User: A phenylalanine sits in a loop of my target, a DUF7662 domain-containing protein from Bradyrhizobium, facing a 91-residue minibinder.

Target: MSFRKSIYEPLHQRLLSARGQIVRLTFTEMDEILGRKLPASAHKFTAWWSNESFMKAGHTQAWAWMNAGFRAHASIKNHAVEFRRA

Starting binder: MEEYENLSEEESEAYVDRLVEGNSGMYFKMLLEAYEQAGGSNFFVEIVKAAIKEDLEIELEYAPISDEHKREVIRRIKEKALRLYREELAQ

Co-folded model of the target and the binder:
Amino acid sequence: MSFRKSIYEPLHQRLLSARGQIVRLTFTEMDEILGRKLPASAHKFTAWWSNESFMKAGHTQAWAWMNAGFRAHASIKNHAVEFRRA
Amino acid sequence: MEEYENLSEEESEAYVDRLVEGNSGMYFKMLLEAYEQAGGSNFFVEIVKAAIKEDLEIELEYAPISDEHKREVIRRIKEKALRLYREELAQ
């Protein structure tokens, strides 16, 4: 099993297949894509959604969207995230 | 395509170090955000510590390191993030 795989791989693949400049997803839709619930911190803290530099060890949620060419713009209040092409 | 094999003890230790270095900043910021949400108090610190554990258990699910090393990653990230947090609040 590849060490680079993570539970966020389905998000990565969904974003790679996207055709537009913006992918808008509710947190419920995120759960459906991942096949599991988002961690509690994703619902509580914008820090979880930050677009900081890639982790070299490679299993973060940010790796999944940034490596697909997107930046996350989350709204905790609206329970949703927009992924915008960088 | 990059693939990683099972890690030796030395490789596991280096990987643990990289995970700690790479993740601690995000959790430090999460602690600061929680401080603001609590109106400038430490009220939510234990909630954040539990969230750090949950996040990292998910992140490490497929990591080719022992359960002992996974626990070490979690412990060291919590310790470093809390140290940075306390230092920031002390000004």

Where do they meet?

Model: The binder's first two helices flank that phenylalanine, target F45, and extend toward target P39 and T60. All structures and effects here come from computation, not experiment. Each mutant is compared with the reference, the best design so far.

User: Classify E to S at position 33 with E to Q at 59: enhancing, neutral or detrimental?

Model: Neutral, as predicted. In helix 1, S33 gives up hydrogen bonds to target T46 and A47. In helix 2, Q59 bonds to the target backbone at A57 instead of T60. Opposing effects may cancel; the starting design remains the reference.

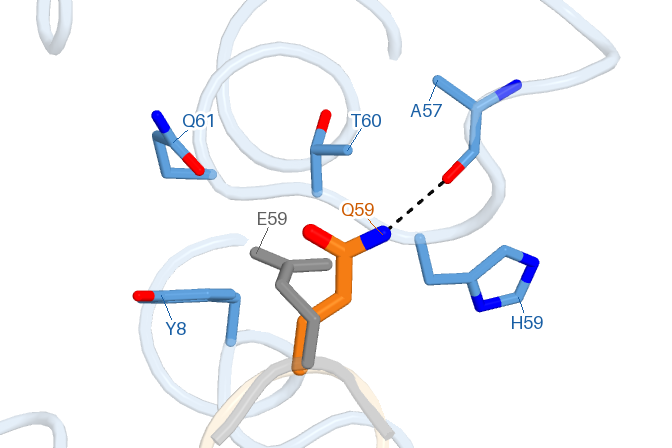
E59Q near target A57 and T60, with the old side chain gray, the new orange and target residues blue. Each close-up shows one of several predicted models, with close polar atoms joined by dashes; the text goes by what most predictions agree on, which may be fewer bonds.

User: Is complex formation favoured or disfavoured by A to M at position 51?

Model: Favoured, in the model. This helix 2 alanine only grazes target S41, whereas methionine reaches S41, K44 and F45, probably filling unused space. This mutant becomes the reference.

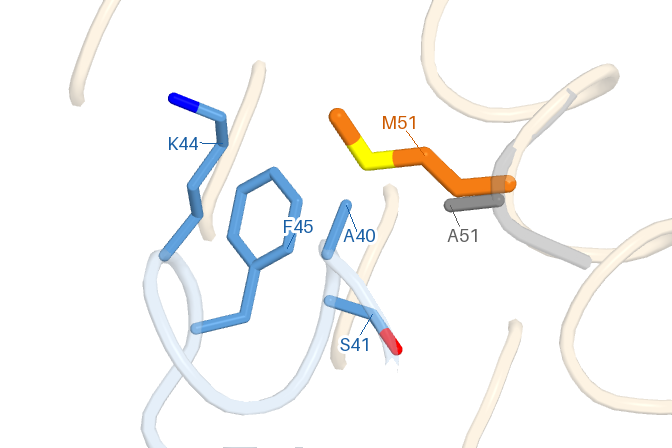
A51M beside target S41, K44 and F45.

User: How does M to F at position 26 alter the interaction?

Model: It leaves the predicted interaction essentially unaltered. This helix 1 residue trades target H59 for A47 and W48, apparently an even exchange. Methionine stays.

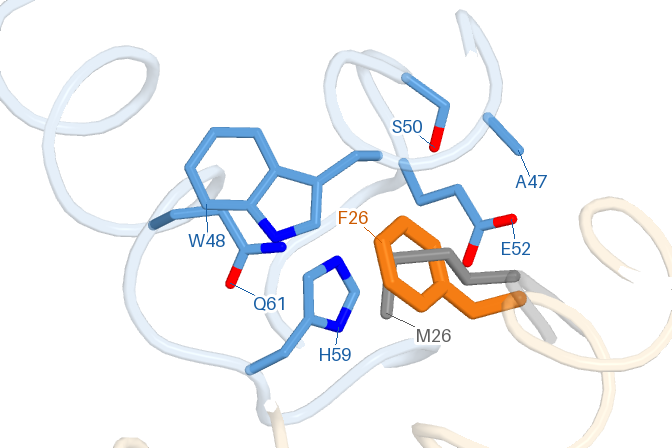
M26F among target A47, W48 and H59.

User: Classify M to H at position 26 with K to Y at 29.

Model: Detrimental to predicted affinity. Histidine bonds to the backbone of target A47 and touches W48 and H59, but tyrosine loses the lysine's salt bridge to target E52. Either substitution could be responsible; both are dropped.

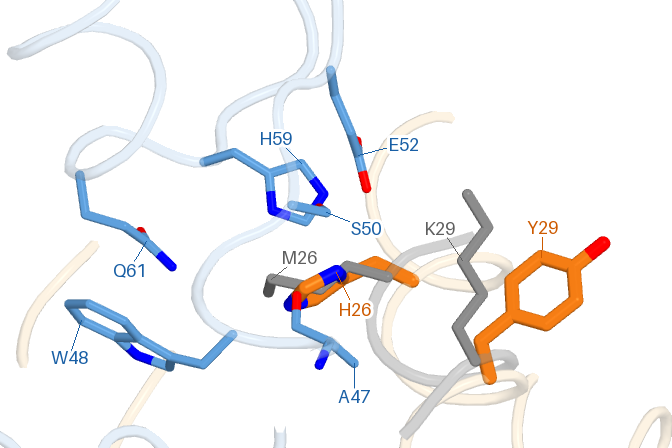
M26H and K29Y near target A47, W48 and E52.

User: Is binding favoured by M to D at position 51?

Model: Neither favoured nor disfavoured, by prediction. Aspartate loses target S41 and F45 but forms a salt bridge with K44, so charge pairing may replace nonpolar contact. The reference keeps methionine.

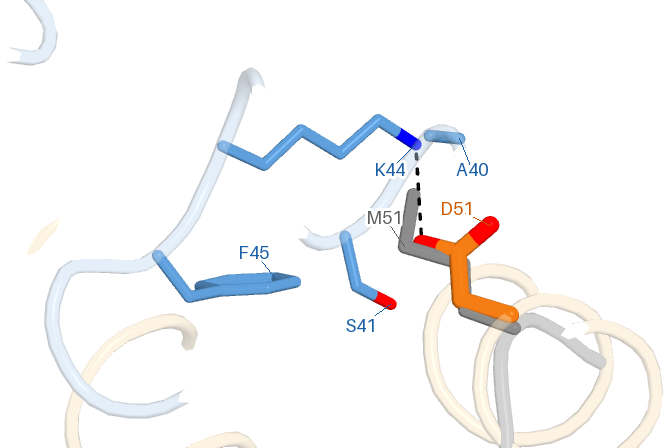
M51D beside target K44 and F45.

User: What does A to G at position 34 do?

Model: The modelled interaction hardly changes. Alanine's methyl group rests against target F45, while glycine scarcely reaches it, suggesting a dispensable contact. Alanine stays.

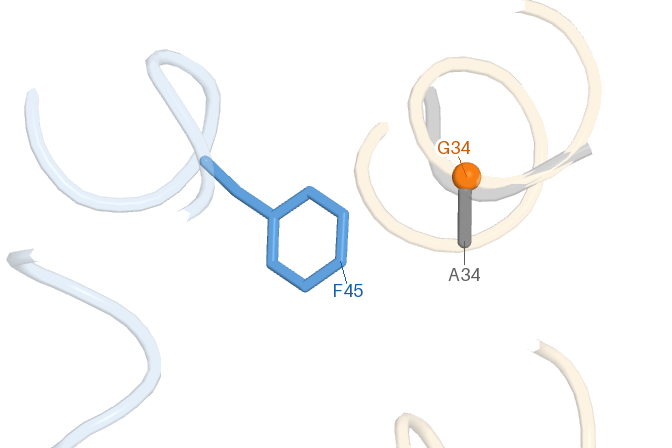
A34G beside target F45.

User: How would you classify D to N at position 55?

Model: Computationally neutral. The helix 2 aspartate hydrogen-bonds to target S41, and the uncharged asparagine to W48 instead. The reference stands.

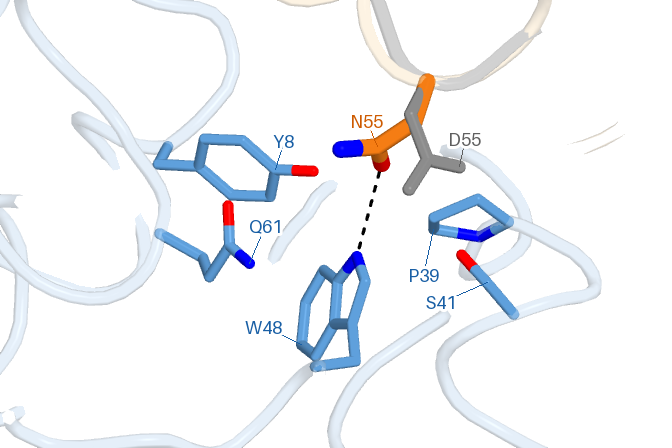
D55N near target S41 and W48.

User: Do M to F at position 26 and Q to E at 37 favour the complex?

Model: The prediction disfavours it. Phenylalanine touches target A47, W48 and H59, while glutamate loses glutamine's hydrogen bond to the target K44 backbone and most contact with F45. Since F26 alone is neutral, E37 is the likelier cause: unlike an amide, a carboxylate cannot donate to a backbone carbonyl. Neither is kept.

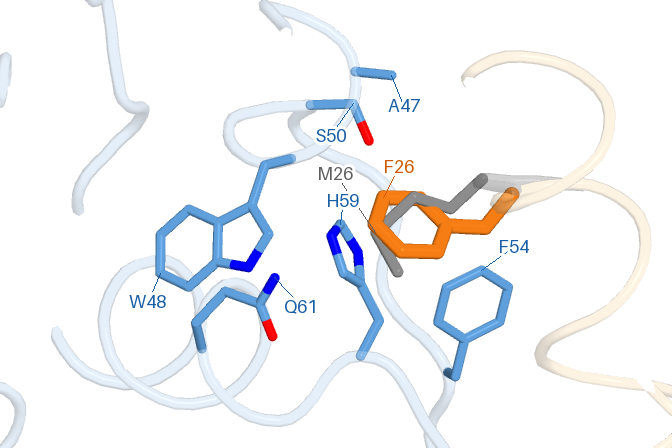
M26F near target A47, W48 and H59.

User: How does E to Q at position 59 act on its own?

Model: The predicted interaction is enhanced. Glutamine still lies against target T60 but loses glutamate's hydrogen bonds to H59 and T60. Elsewhere, binder D55 bonds to target W48 and binder I58 reaches target R36. The contacts don't clearly explain the gain, though removing a charge may make burial easier. This is the new reference.

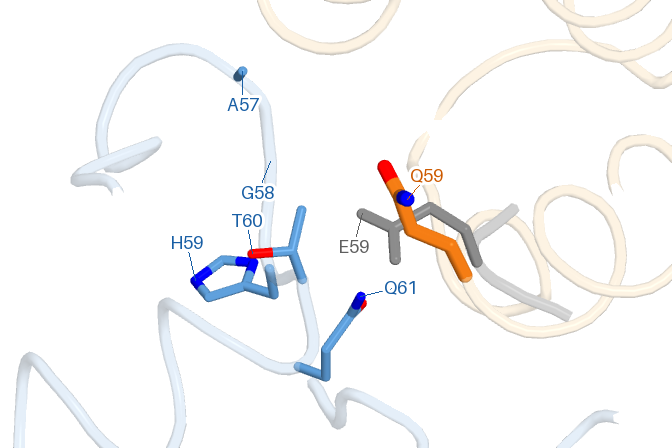
E59Q beside target H59 and T60.

User: Classify K to R at position 29 with D to S at 55.

Model: Enhancing, in the calculation. Arginine loses the salt bridge to target E52 and only brushes A47 and S50. Serine keeps the hydrogen bond to target W48 and adds contact with P39. Its small size may suit this spot, but neither substitution is tested alone. Both enter the reference.

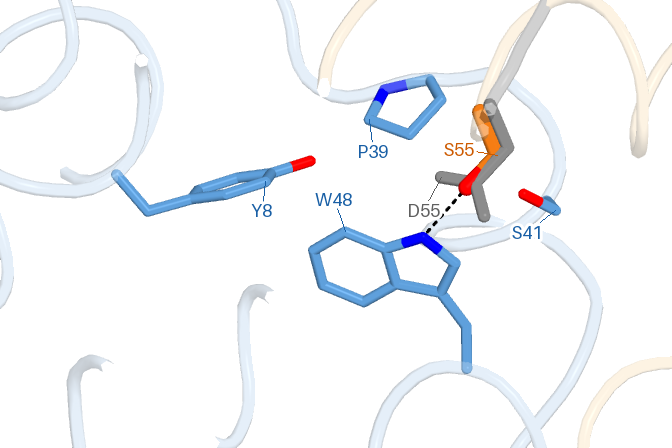
D55S beside target P39 and W48.

User: Is the complex favoured by L to K at position 19?

Model: Formation is predicted to be unaffected. Leucine, in helix 1, has little target contact. Lysine bonds to the backbone of target A57, but binder N23 and Q59 lose their bonds there, and binder E21 its salt bridge to target K56. Leucine stays.

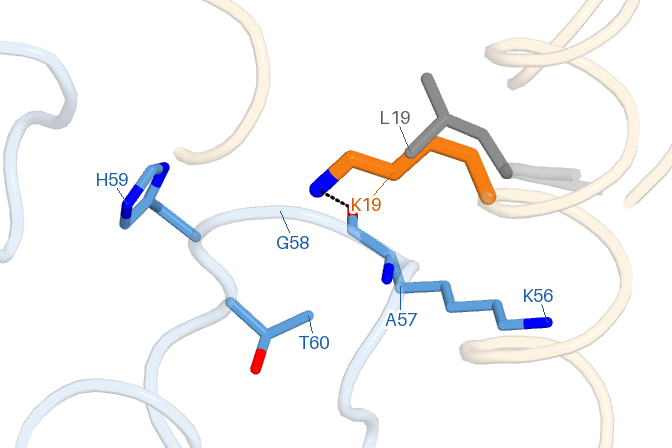
L19K near target K56 and A57.

User: State how E to P at position 33 alters the interaction.

Model: It is greatly diminished in the model. The hydrogen bonds to target T46 and A47 vanish, and binder Q37 loses target K44 and F45. The serine mutant sheds these too without an overall penalty, so proline probably also distorts helix 1. Glutamate stays.

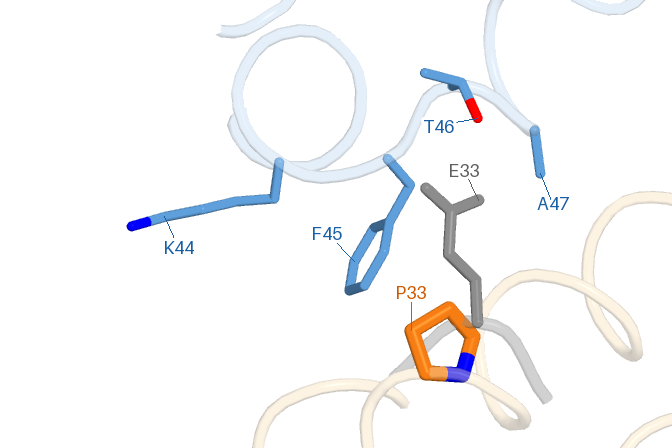
E33P near target F45, T46 and A47.

User: Classify Y to E at position 4.

Model: Neutral for predicted affinity. This loop tyrosine has no lasting target contact. Glutamate pairs with target R4, but a peripheral salt bridge may gain little in competition with water. It is not adopted.

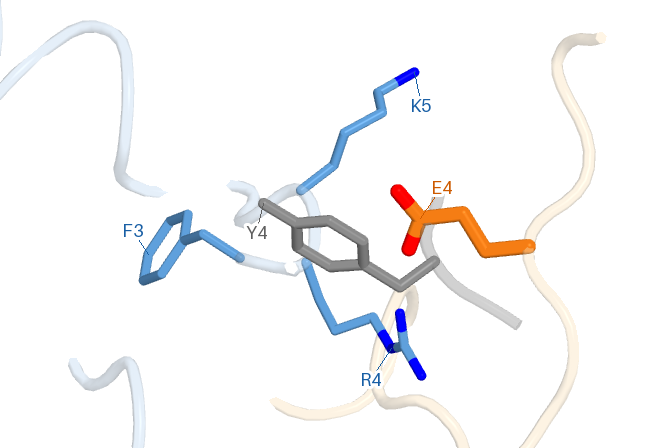
Y4E near target R4.

User: Does A to G at position 34 favour binding in the current reference?

Model: The prediction again shows no real difference. Contact with target F45 fades, and alanine is retained.

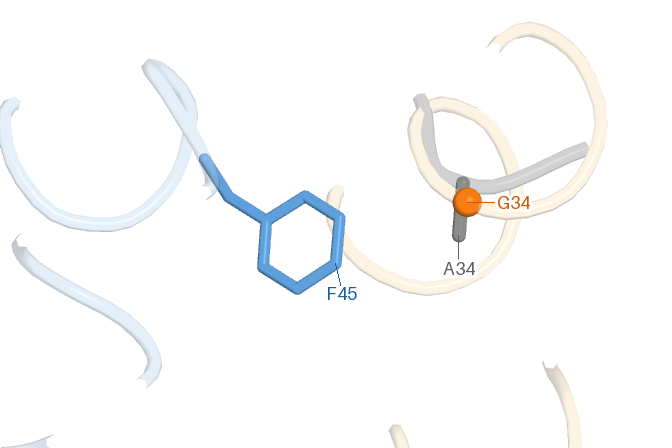
A34G next to target F45.

User: What is the effect of M to Y at position 26 with A to M at 34?

Model: The computed interaction is sharply diminished. Tyrosine adds hydrogen bonds to target Q61 and the W48 backbone. Methionine reaches target K44 as well as F45, while binder Q37 loses F45. Crowding is plausible despite the added contacts, but neither substitution can be singled out. Both are discarded.

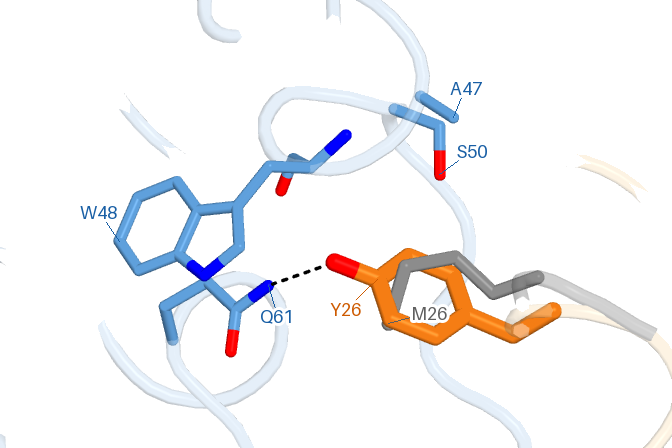
M26Y near target A47, W48 and Q61.

User: How do you classify E to F at position 21?

Model: Detrimental, by prediction. This helix 1 glutamate forms a salt bridge with target K56, while phenylalanine finds no stable partner. The L19K mutant loses that bridge harmlessly, perhaps compensated by its new bonds. Glutamate stays.

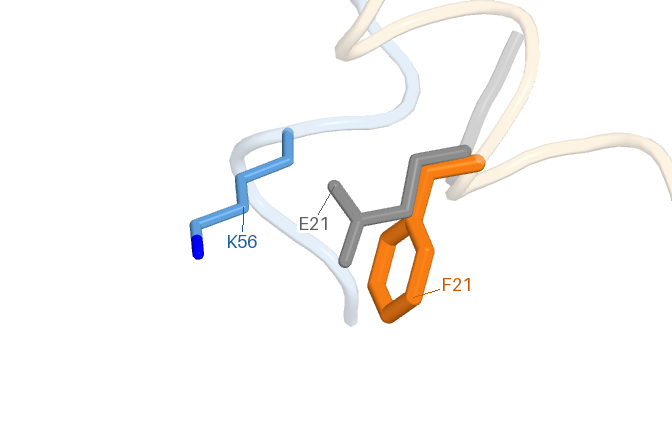
E21F near target K56.

User: Is formation favoured by R to A at position 18 with V to M at 48?

Model: Disfavoured, in the model. Alanine gives up most of arginine's contact with target K56. Methionine touches target F45 as valine does, but binder M51 loses target S41. Lost contact or crowding could be responsible; neither substitution is kept.

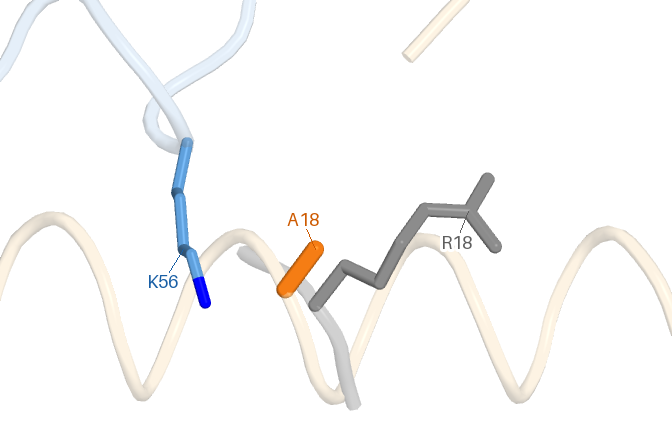
R18A near target K56.

User: Which design is best overall?

Model: The one carrying K29R, A51M, D55S and E59Q. Its interface is confidently modelled, and its predicted binding is far better than the starting design's.

Final binder: MEEYENLSEEESEAYVDRLVEGNSGMYFRMLLEAYEQAGGSNFFVEIVKAMIKESLEIQLEYAPISDEHKREVIRRIKEKALRLYREELAQ

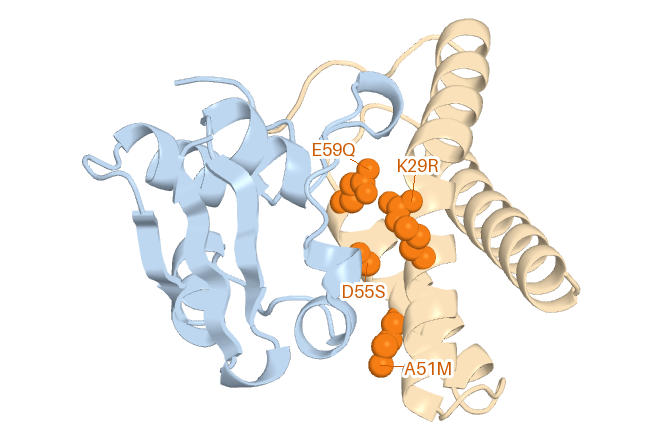
The final complex, with the target pale blue, the binder pale orange and side chains differing from the start as orange spheres.

User: What does this target want from a binder?

Model: The predictions favour surrounding target F45 with binder M30, a small residue at 34, Q37, V48 and M51, although aspartate at 51 does about as well, pairing with target K44. Binder E33 and Q37 supply hydrogen bonds to the adjoining target backbone.

Along helix 2, they favour uncharged glutamine at 59 against target T60, and serine at 55, tested only alongside R29, by target P39 and W48. Nonpolar binder I58 covers target I7, Y8 and P39. On helix 1, acidic E21 and long R18 suit target K56.

They argue against proline at 33, phenylalanine at 21 and probably glutamate at 37. Larger side chains at 34 and 48, or polar rings at 26, also warrant caution, though each appears only in paired substitutions.